The target was a cupin domain-containing protein, a member of a family built on a small β-barrel. Its binding site combined an exposed strand edge, a neighbouring helix near the C-terminus and several loops, including the N-terminal stretch.

Target sequence: MEAQDLNIAHHFGGGVYAKETHVKAGQVLVQHKHEHAHLSVLACGTVEVLVGGARSIVAGPACLTIEAGKHHGIRALTDVVWYCIHSTDCTDPQEVDEVLIADGTDAGEMQAIARGLA

Starting design, a 66-residue minibinder: RTYVFNVSSDEDVVKVIELIKELKEKEKSISVLVNFESLELFEKFMDLFDIYLGDSNIGLEILINN

Predicted starting complex, target first:
Amino acid sequence: MEAQDLNIAHHFGGGVYAKETHVKAGQVLVQHKHEHAHLSVLACGTVEVLVGGARSIVAGPACLTIEAGKHHGIRALTDVVWYCIHSTDCTDPQEVDEVLIADGTDAGEMQAIARGLA
Amino acid sequence: RTYVFNVSSDEDVVKVIELIKELKEKEKSISVLVNFESLELFEKFMDLFDIYLGDSNIGLEILINN
Repeated sequence: MEAQDLNIAHHFGGGVYAKETHVKAGQVLVQHKHEHAHLSVLACGTVEVLVGGARSIVAGPACLTIEAGKHHGIRALTDVVWYCIHSTDCTDPQEVDEVLIADGTDAGEMQAIARGLA
Repeated sequence: RTYVFNVSSDEDVVKVIELIKELKEKEKSISVLVNFESLELFEKFMDLFDIYLGDSNIGLEILINN
């Protein structure tokens, strides 16, 4: 168990939180559900996106809206830098997920996404 | 608080589930990022997660390597 998983960075400013995730080519990322819809920014790279059963290929720079209460996943076709952008008054990286995350995990949804992208 | 785990074996799957259960008993909500070496390990993990932790207030995010 590593104290430094350096593929994620947290940024706070102006009532906005940006979660920066680095995904290597070939990796699949499946994310938790959020209570509110949010923006995701693909800063660079190309991904295959799967959310709500819909599949698309997106090349950065690009901006997407992720609906509340849905798991979503990406497969990095190249190395990518992915941001999730949330409006929040929270400025503490130790607490911010608690404020943003919807209750419960839909294991079947996460498994379907992972299978669809692997 | 966000906790990070690496899962590279069947033994790791069980250990990480137990650790998350212990953490959830101490804290109102937690976030975890789990890095799996394979889809197979992720699938085994999710079967156990669903049974033991599926209704919990846990922010689960996962990475799968191929």

The binder's third strand paired with the target backbone from Val28 to His32, while its second helix lay against target Ala107 to Arg115. All structures and changes in binding described here were computed with a model, and none was measured.

Trial 1 combined Ile62Leu and Ile64Trp in the third strand. Ile62 had packed against target Val30 and Met110, and Ile64 had made a backbone hydrogen bond to target Val28. Predicted affinity fell. The strand pairing survived and Trp64 reached target Val28, Val30 and Ala114, but Leu62 no longer packed against target Val30. The loss of isoleucine's β-branched shape or the bulk of tryptophan could have been responsible.

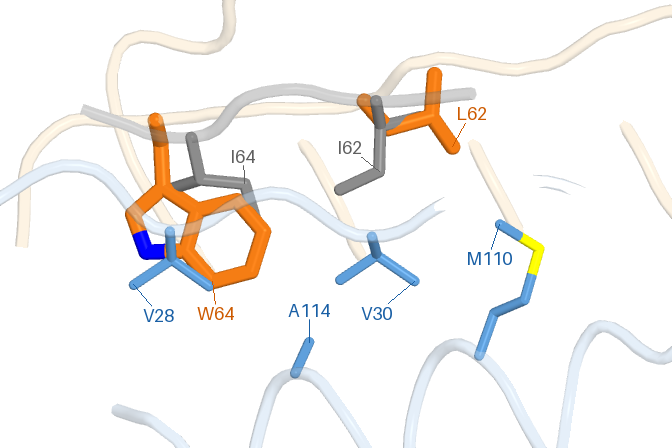
Ile62Leu and Ile64Trp with target Val28, Val30, Met110 and Ala114, showing old side chains in gray, new ones in orange and target residues in blue. Each close-up shows one of several predicted models, with close polar atoms joined by dashes; only those that persist from model to model count as bonds in the text.

Trial 2 paired Leu33Met with Gly59Leu. Leu33, in the second strand, had rested on target Ile8, while Gly59, in the third, had only grazed target His32 and Ile101. Predicted affinity was about the same, so the starting design remained the current lead. Met33 kept the Ile8 contact and Leu59 packed against both of its target neighbours, but binder Ile62 lost target Met110. Gains and losses may have cancelled.

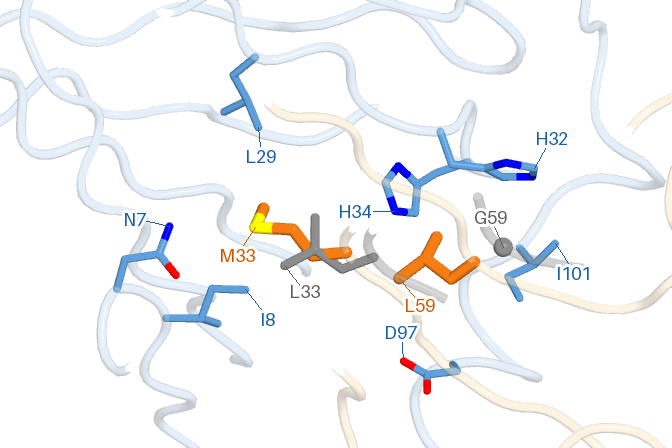
Gly59Leu and Leu33Met among target residues including Ile8, His32 and Ile101.

In trial 3, Leu33Met, beside target Ile8, came with Asn65Lys, which replaced a loop residue hydrogen-bonded to target Gln27. The predicted effect was positive, and this variant became the current lead. Met33 still touched target Ile8, while Lys65 lay against target Gln27 and formed a salt bridge with target Asp5. Both the charge pairing and the more flexible methionine were plausible contributors.

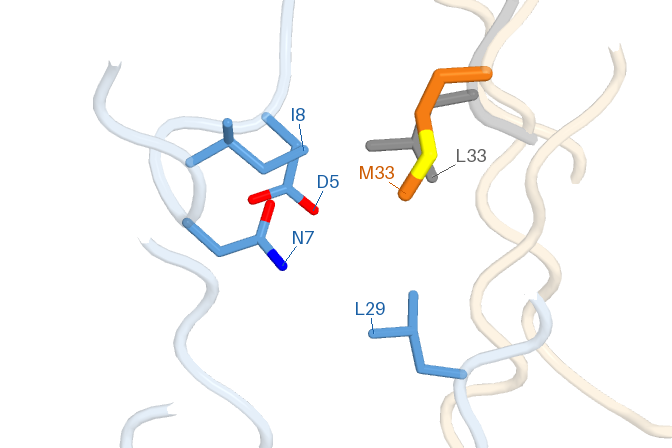
Leu33Met beside target Asp5, Asn7, Ile8 and Leu29.

Trial 4 introduced Ser29Asn and the reversion Met33Leu. Ser29, in a loop, had brushed target Glu98, and Met33 had packed against target Ile8. The variant was a poorer predicted binder than the current lead. Asn29 settled against target Glu98, but Leu33 had no consistent target contact, which suggested that the cost lay at position 33.

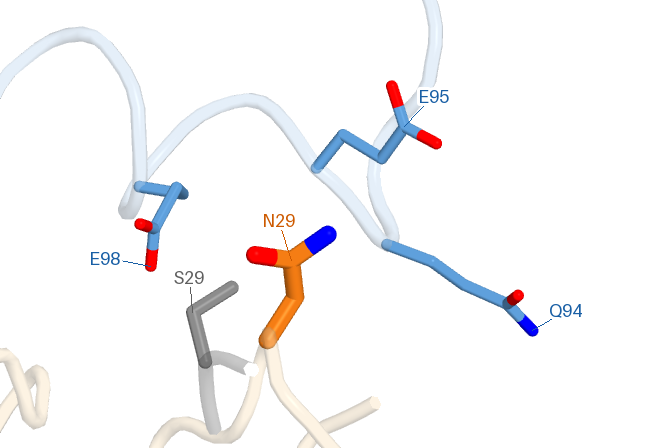
Ser29Asn near target Gln94, Glu95 and Glu98, with the old binder laid onto the new pose.

Trial 5 made Ser29Asn alone, again replacing the serine that skimmed target Glu98. Predicted affinity was essentially unchanged, and the current lead stayed. Asn29 packed against that glutamate to no evident benefit, pointing to Met33Leu as the liability in the previous trial.

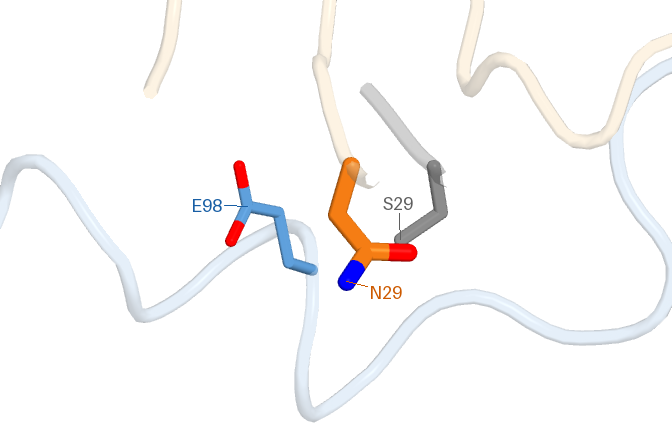
Ser29Asn beside target Glu98.

Trial 6 joined Ser29Asn, near target Glu98, to Asn35Met in the second strand, where the asparagine had touched target Asp5. Predicted affinity rose, and both mutations entered the current lead. Asn29 made only glancing contact with target Glu98, whereas Met35 packed against target Leu6. Since Ser29Asn alone had been neutral, the gain probably came from giving that leucine a hydrophobic partner.

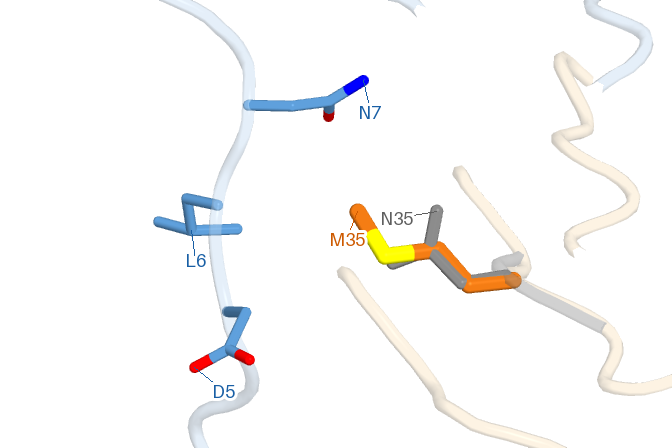
Asn35Met alongside target Asp5, Leu6 and Asn7.

Trial 7 made Met33Leu by itself, removing the methionine that lay on target Ile8. Predicted affinity decreased. Leu33 scarcely reached that isoleucine, and hydrogen bonds around target Asp97 and Glu98 rearranged. Methionine's longer, unbranched chain seemed better able to span the gap to the target's N-terminal stretch.

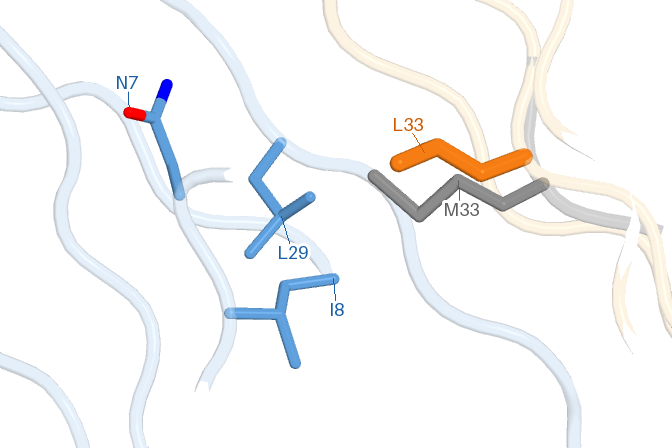
Met33Leu with target Asn7, Ile8 and Leu29.

Trial 8 combined Arg1Leu with Ile62Leu. The backbone of Arg1 had hydrogen-bonded to target Glu98, and Ile62 had sat against target Val30 and Met110. Predicted affinity was far lower. The binder shifted on the target, with Leu1 meeting target Ala3 and Leu62 retaining only its backbone bond. Binder Phe42 also lost target Met110. Both variants containing Leu62 had now fared worse, which hinted at a preference for isoleucine, although neither isolated that mutation.

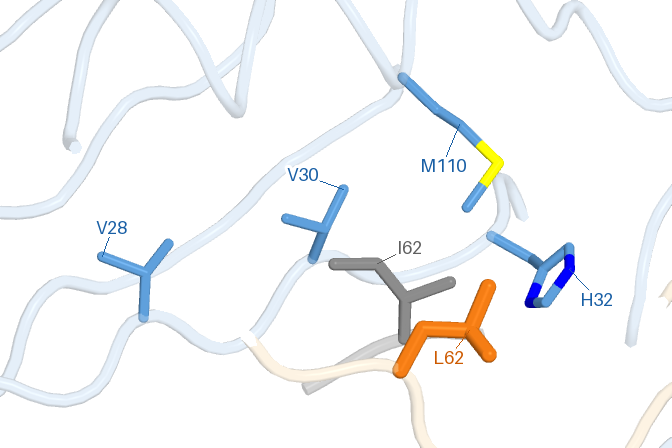
Ile62Leu with target Val28, Val30, His32 and Met110.

Trial 9 applied Gly59Leu alone, at a glycine lightly touching target His32, Ile101, Gly104 and Thr105. The predicted effect was strongly negative. Leu59 packed against target His32, Asp97 and Ile101, but binder Asn57 and Leu60 lost their hydrogen bonds to target Gly104 and Thr105. The added bulk probably kept that loop from lying close. In trial 2, the benefit of Met33 may have masked some of this cost.

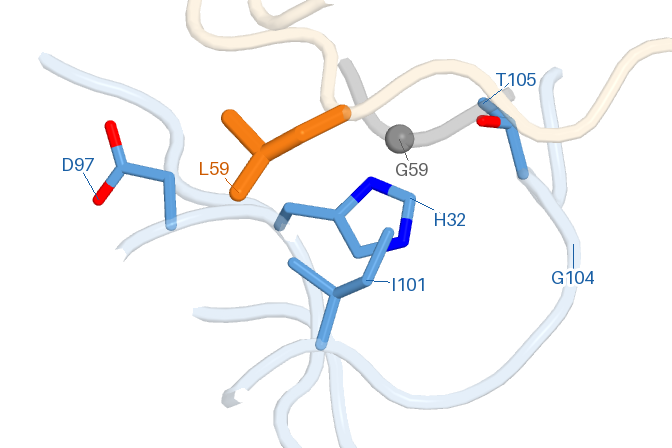
Gly59Leu amid target His32, Asp97, Ile101, Gly104 and Thr105.

Trial 10 tested Ile58Met, at a third-strand residue that had bonded to target Thr105 through its backbone. Predicted affinity fell. Met58 kept that bond, but binder Leu60 exchanged its own bond to target Thr105 for one to target His32. Isoleucine favors strand geometry and may have held this segment in a more suitable shape.

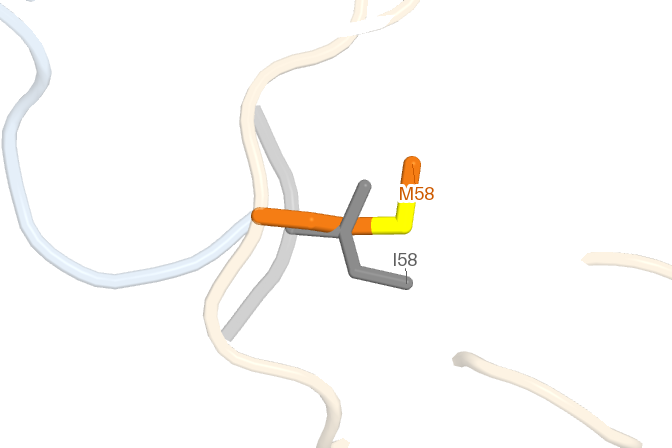
Ile58Met, with no target residue close enough to be drawn.

Trial 11 brought together Asn6Gln and Phe42Met. Asn6, in the first strand, had touched target Gln4, and Phe42, in the second helix, had covered target Met110, Gln111 and Ala114. The result was a poorer predicted binder. Gln6 found no lasting partner, and Met42 kept target Gln111 and Ala114 but lost target Met110. A broad ring may have covered that helix better, though either mutation could explain the decline.

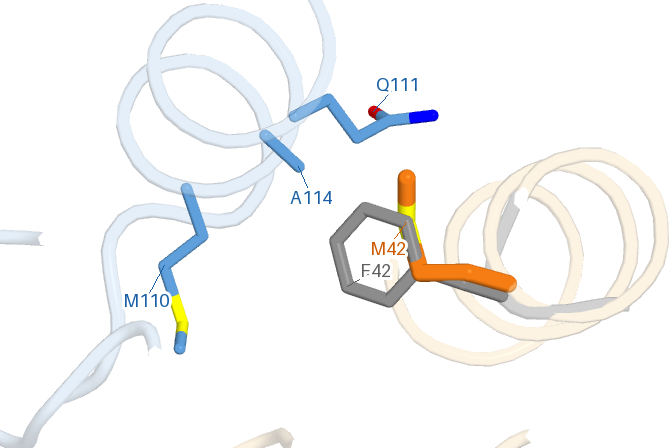
Phe42Met facing target Met110, Gln111 and Ala114.

Trial 12 made Lys24Pro, at a loop residue that had no regular contact with the target. Predicted affinity increased, and the mutation was carried into the current lead. Pro24 also stayed clear of the target, but nearby binder Lys26 gained a salt bridge to target Glu98. Binder Arg1 and Val4 picked up contacts with target Gln94 and Ala3, respectively. Proline restricts the backbone, so it may have acted indirectly by shaping the loop.

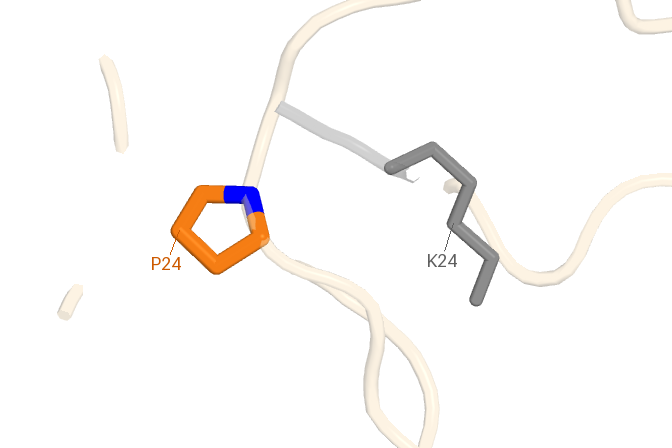
Lys24Pro, with the old binder laid onto the new pose and no target residue near enough to draw.

Trial 13 combined Phe42Arg and Leu60His. Both original residues had packed against target Met110, with Phe42 also on target Gln111 and Ala114, and Leu60 on target Thr105. Predicted affinity fell sharply. The model could not place this variant reliably, so no new contacts could be assigned. Putting charged and polar groups into the hydrophobic cluster around target Met110 was a likely cause.

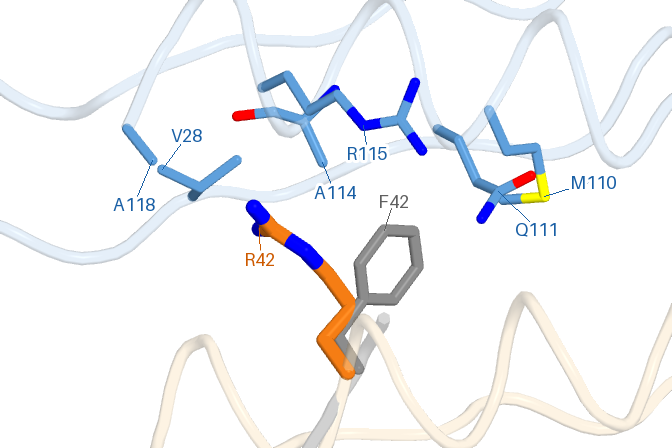
Phe42Arg laid onto the earlier design's pose, near target residues including Met110, Gln111, Ala114 and Arg115.

Trial 14 paired Lys26Arg with Leu63Phe. Lys26 had formed the salt bridge to target Glu98, and Leu63, in the third strand, had rested on target Gln27 and Leu29. Predicted affinity was lower. Arg26 bridged to both target Glu95 and Glu98, and Phe63 touched target Asn7, Thr21 and Leu29. However, binder Arg1 came close to the like-charged target Lys19, and hydrogen bonds to target Asp97, Glu98 and Gly104 disappeared. These wider changes may have outweighed the local gains.

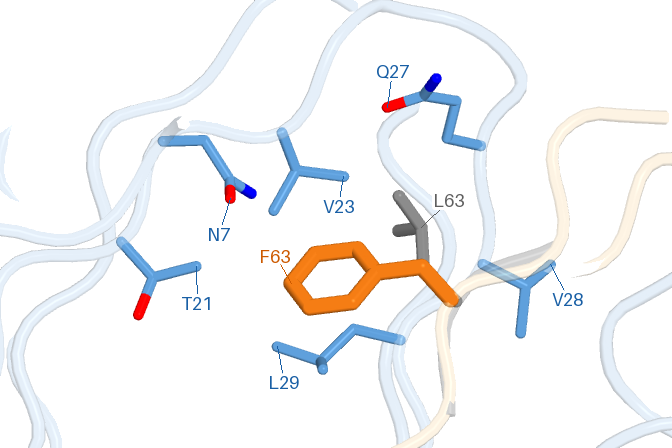
Leu63Phe among target residues including Asn7, Thr21, Gln27 and Leu29.

Trial 15 introduced Glu61Tyr and Leu63Glu on the same face of the third strand. Glu61 had made a salt bridge to target Lys19 and a hydrogen bond to target Gln31, while Leu63 had lain on target Gln27 and Leu29. This was a much poorer predicted binder. Tyr61 touched target Lys19 and Gln31 without either polar interaction, and Glu63 bonded to target Asn7 while sitting against target Leu29. Losing a charge pair and placing a carboxylate beside a leucine could both have been costly.

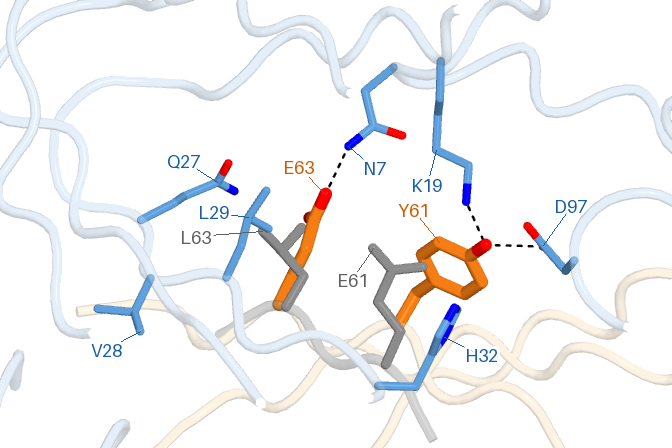
Glu61Tyr and Leu63Glu with target residues including Asn7, Lys19, Gln27 and Leu29.

Trial 16 made Phe5Met in the first strand, where the phenylalanine had only grazed target Ala3. Predicted affinity decreased steeply. Met5 had no persistent target contact, and binder Thr2, Lys26 and Asn29 lost polar links to target Asp97, Glu98 and Ile101, respectively. The direct contact was too slight to explain the result, but the ring may have supported the binder's own fold.

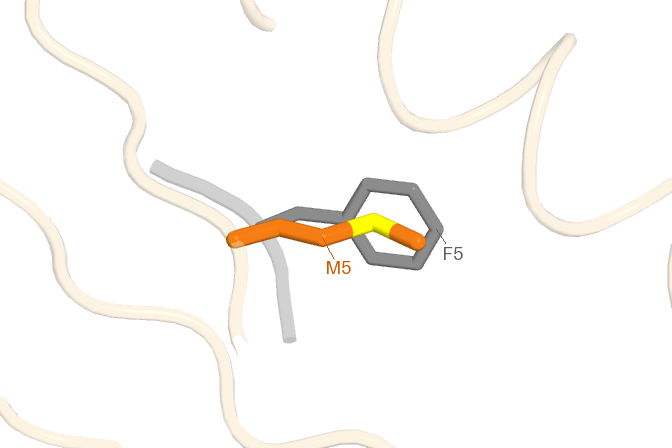
Phe5Met, with no target residue within drawing distance.

The best design overall was the variant from trial 12, a far better predicted binder than the start. It carried Lys24Pro, Ser29Asn, Leu33Met, Asn35Met and Asn65Lys.

Final sequence: RTYVFNVSSDEDVVKVIELIKELPEKEKNISVMVMFESLELFEKFMDLFDIYLGDSNIGLEILIKN

Its interface was modelled with confidence. In that complex, binder Met33 and Met35 both lay against target Leu6, and the earlier salt bridge from binder Lys65 was no longer evident.

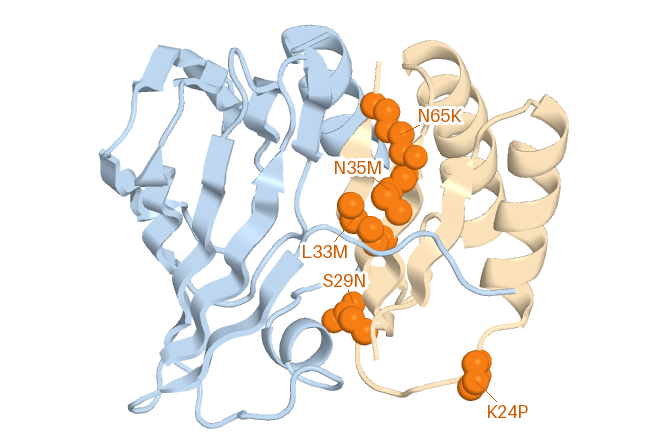
The whole final complex, with the target in pale blue, the binder in pale orange and side chains that differ from the start as orange spheres.

Overall, the predictions favored a binder that paired a strand with target Val28 and Val30, through positions 64 and 62, and surrounded target Met110 with hydrophobic side chains, here Phe42, Met46, Leu60 and Ile62. They also favored long, flexible nonpolar residues at binder positions 33 and 35, facing target Leu6 and Ile8. The preferred design kept Leu63 on target Leu29 and matched charges around these patches, with binder Glu61, Glu43 and Lys26 meeting target Lys19, Arg115 and Glu98. Binder Phe5, Pro24, Ile58 and Gly59 were preferred to the alternatives tried, probably for their effects on shape. The predictions argued against bulk at position 59, polar or charged groups in the hydrophobic patches, and larger side chains that gained local contacts at the expense of hydrogen bonds to the target between Asp97 and Thr105.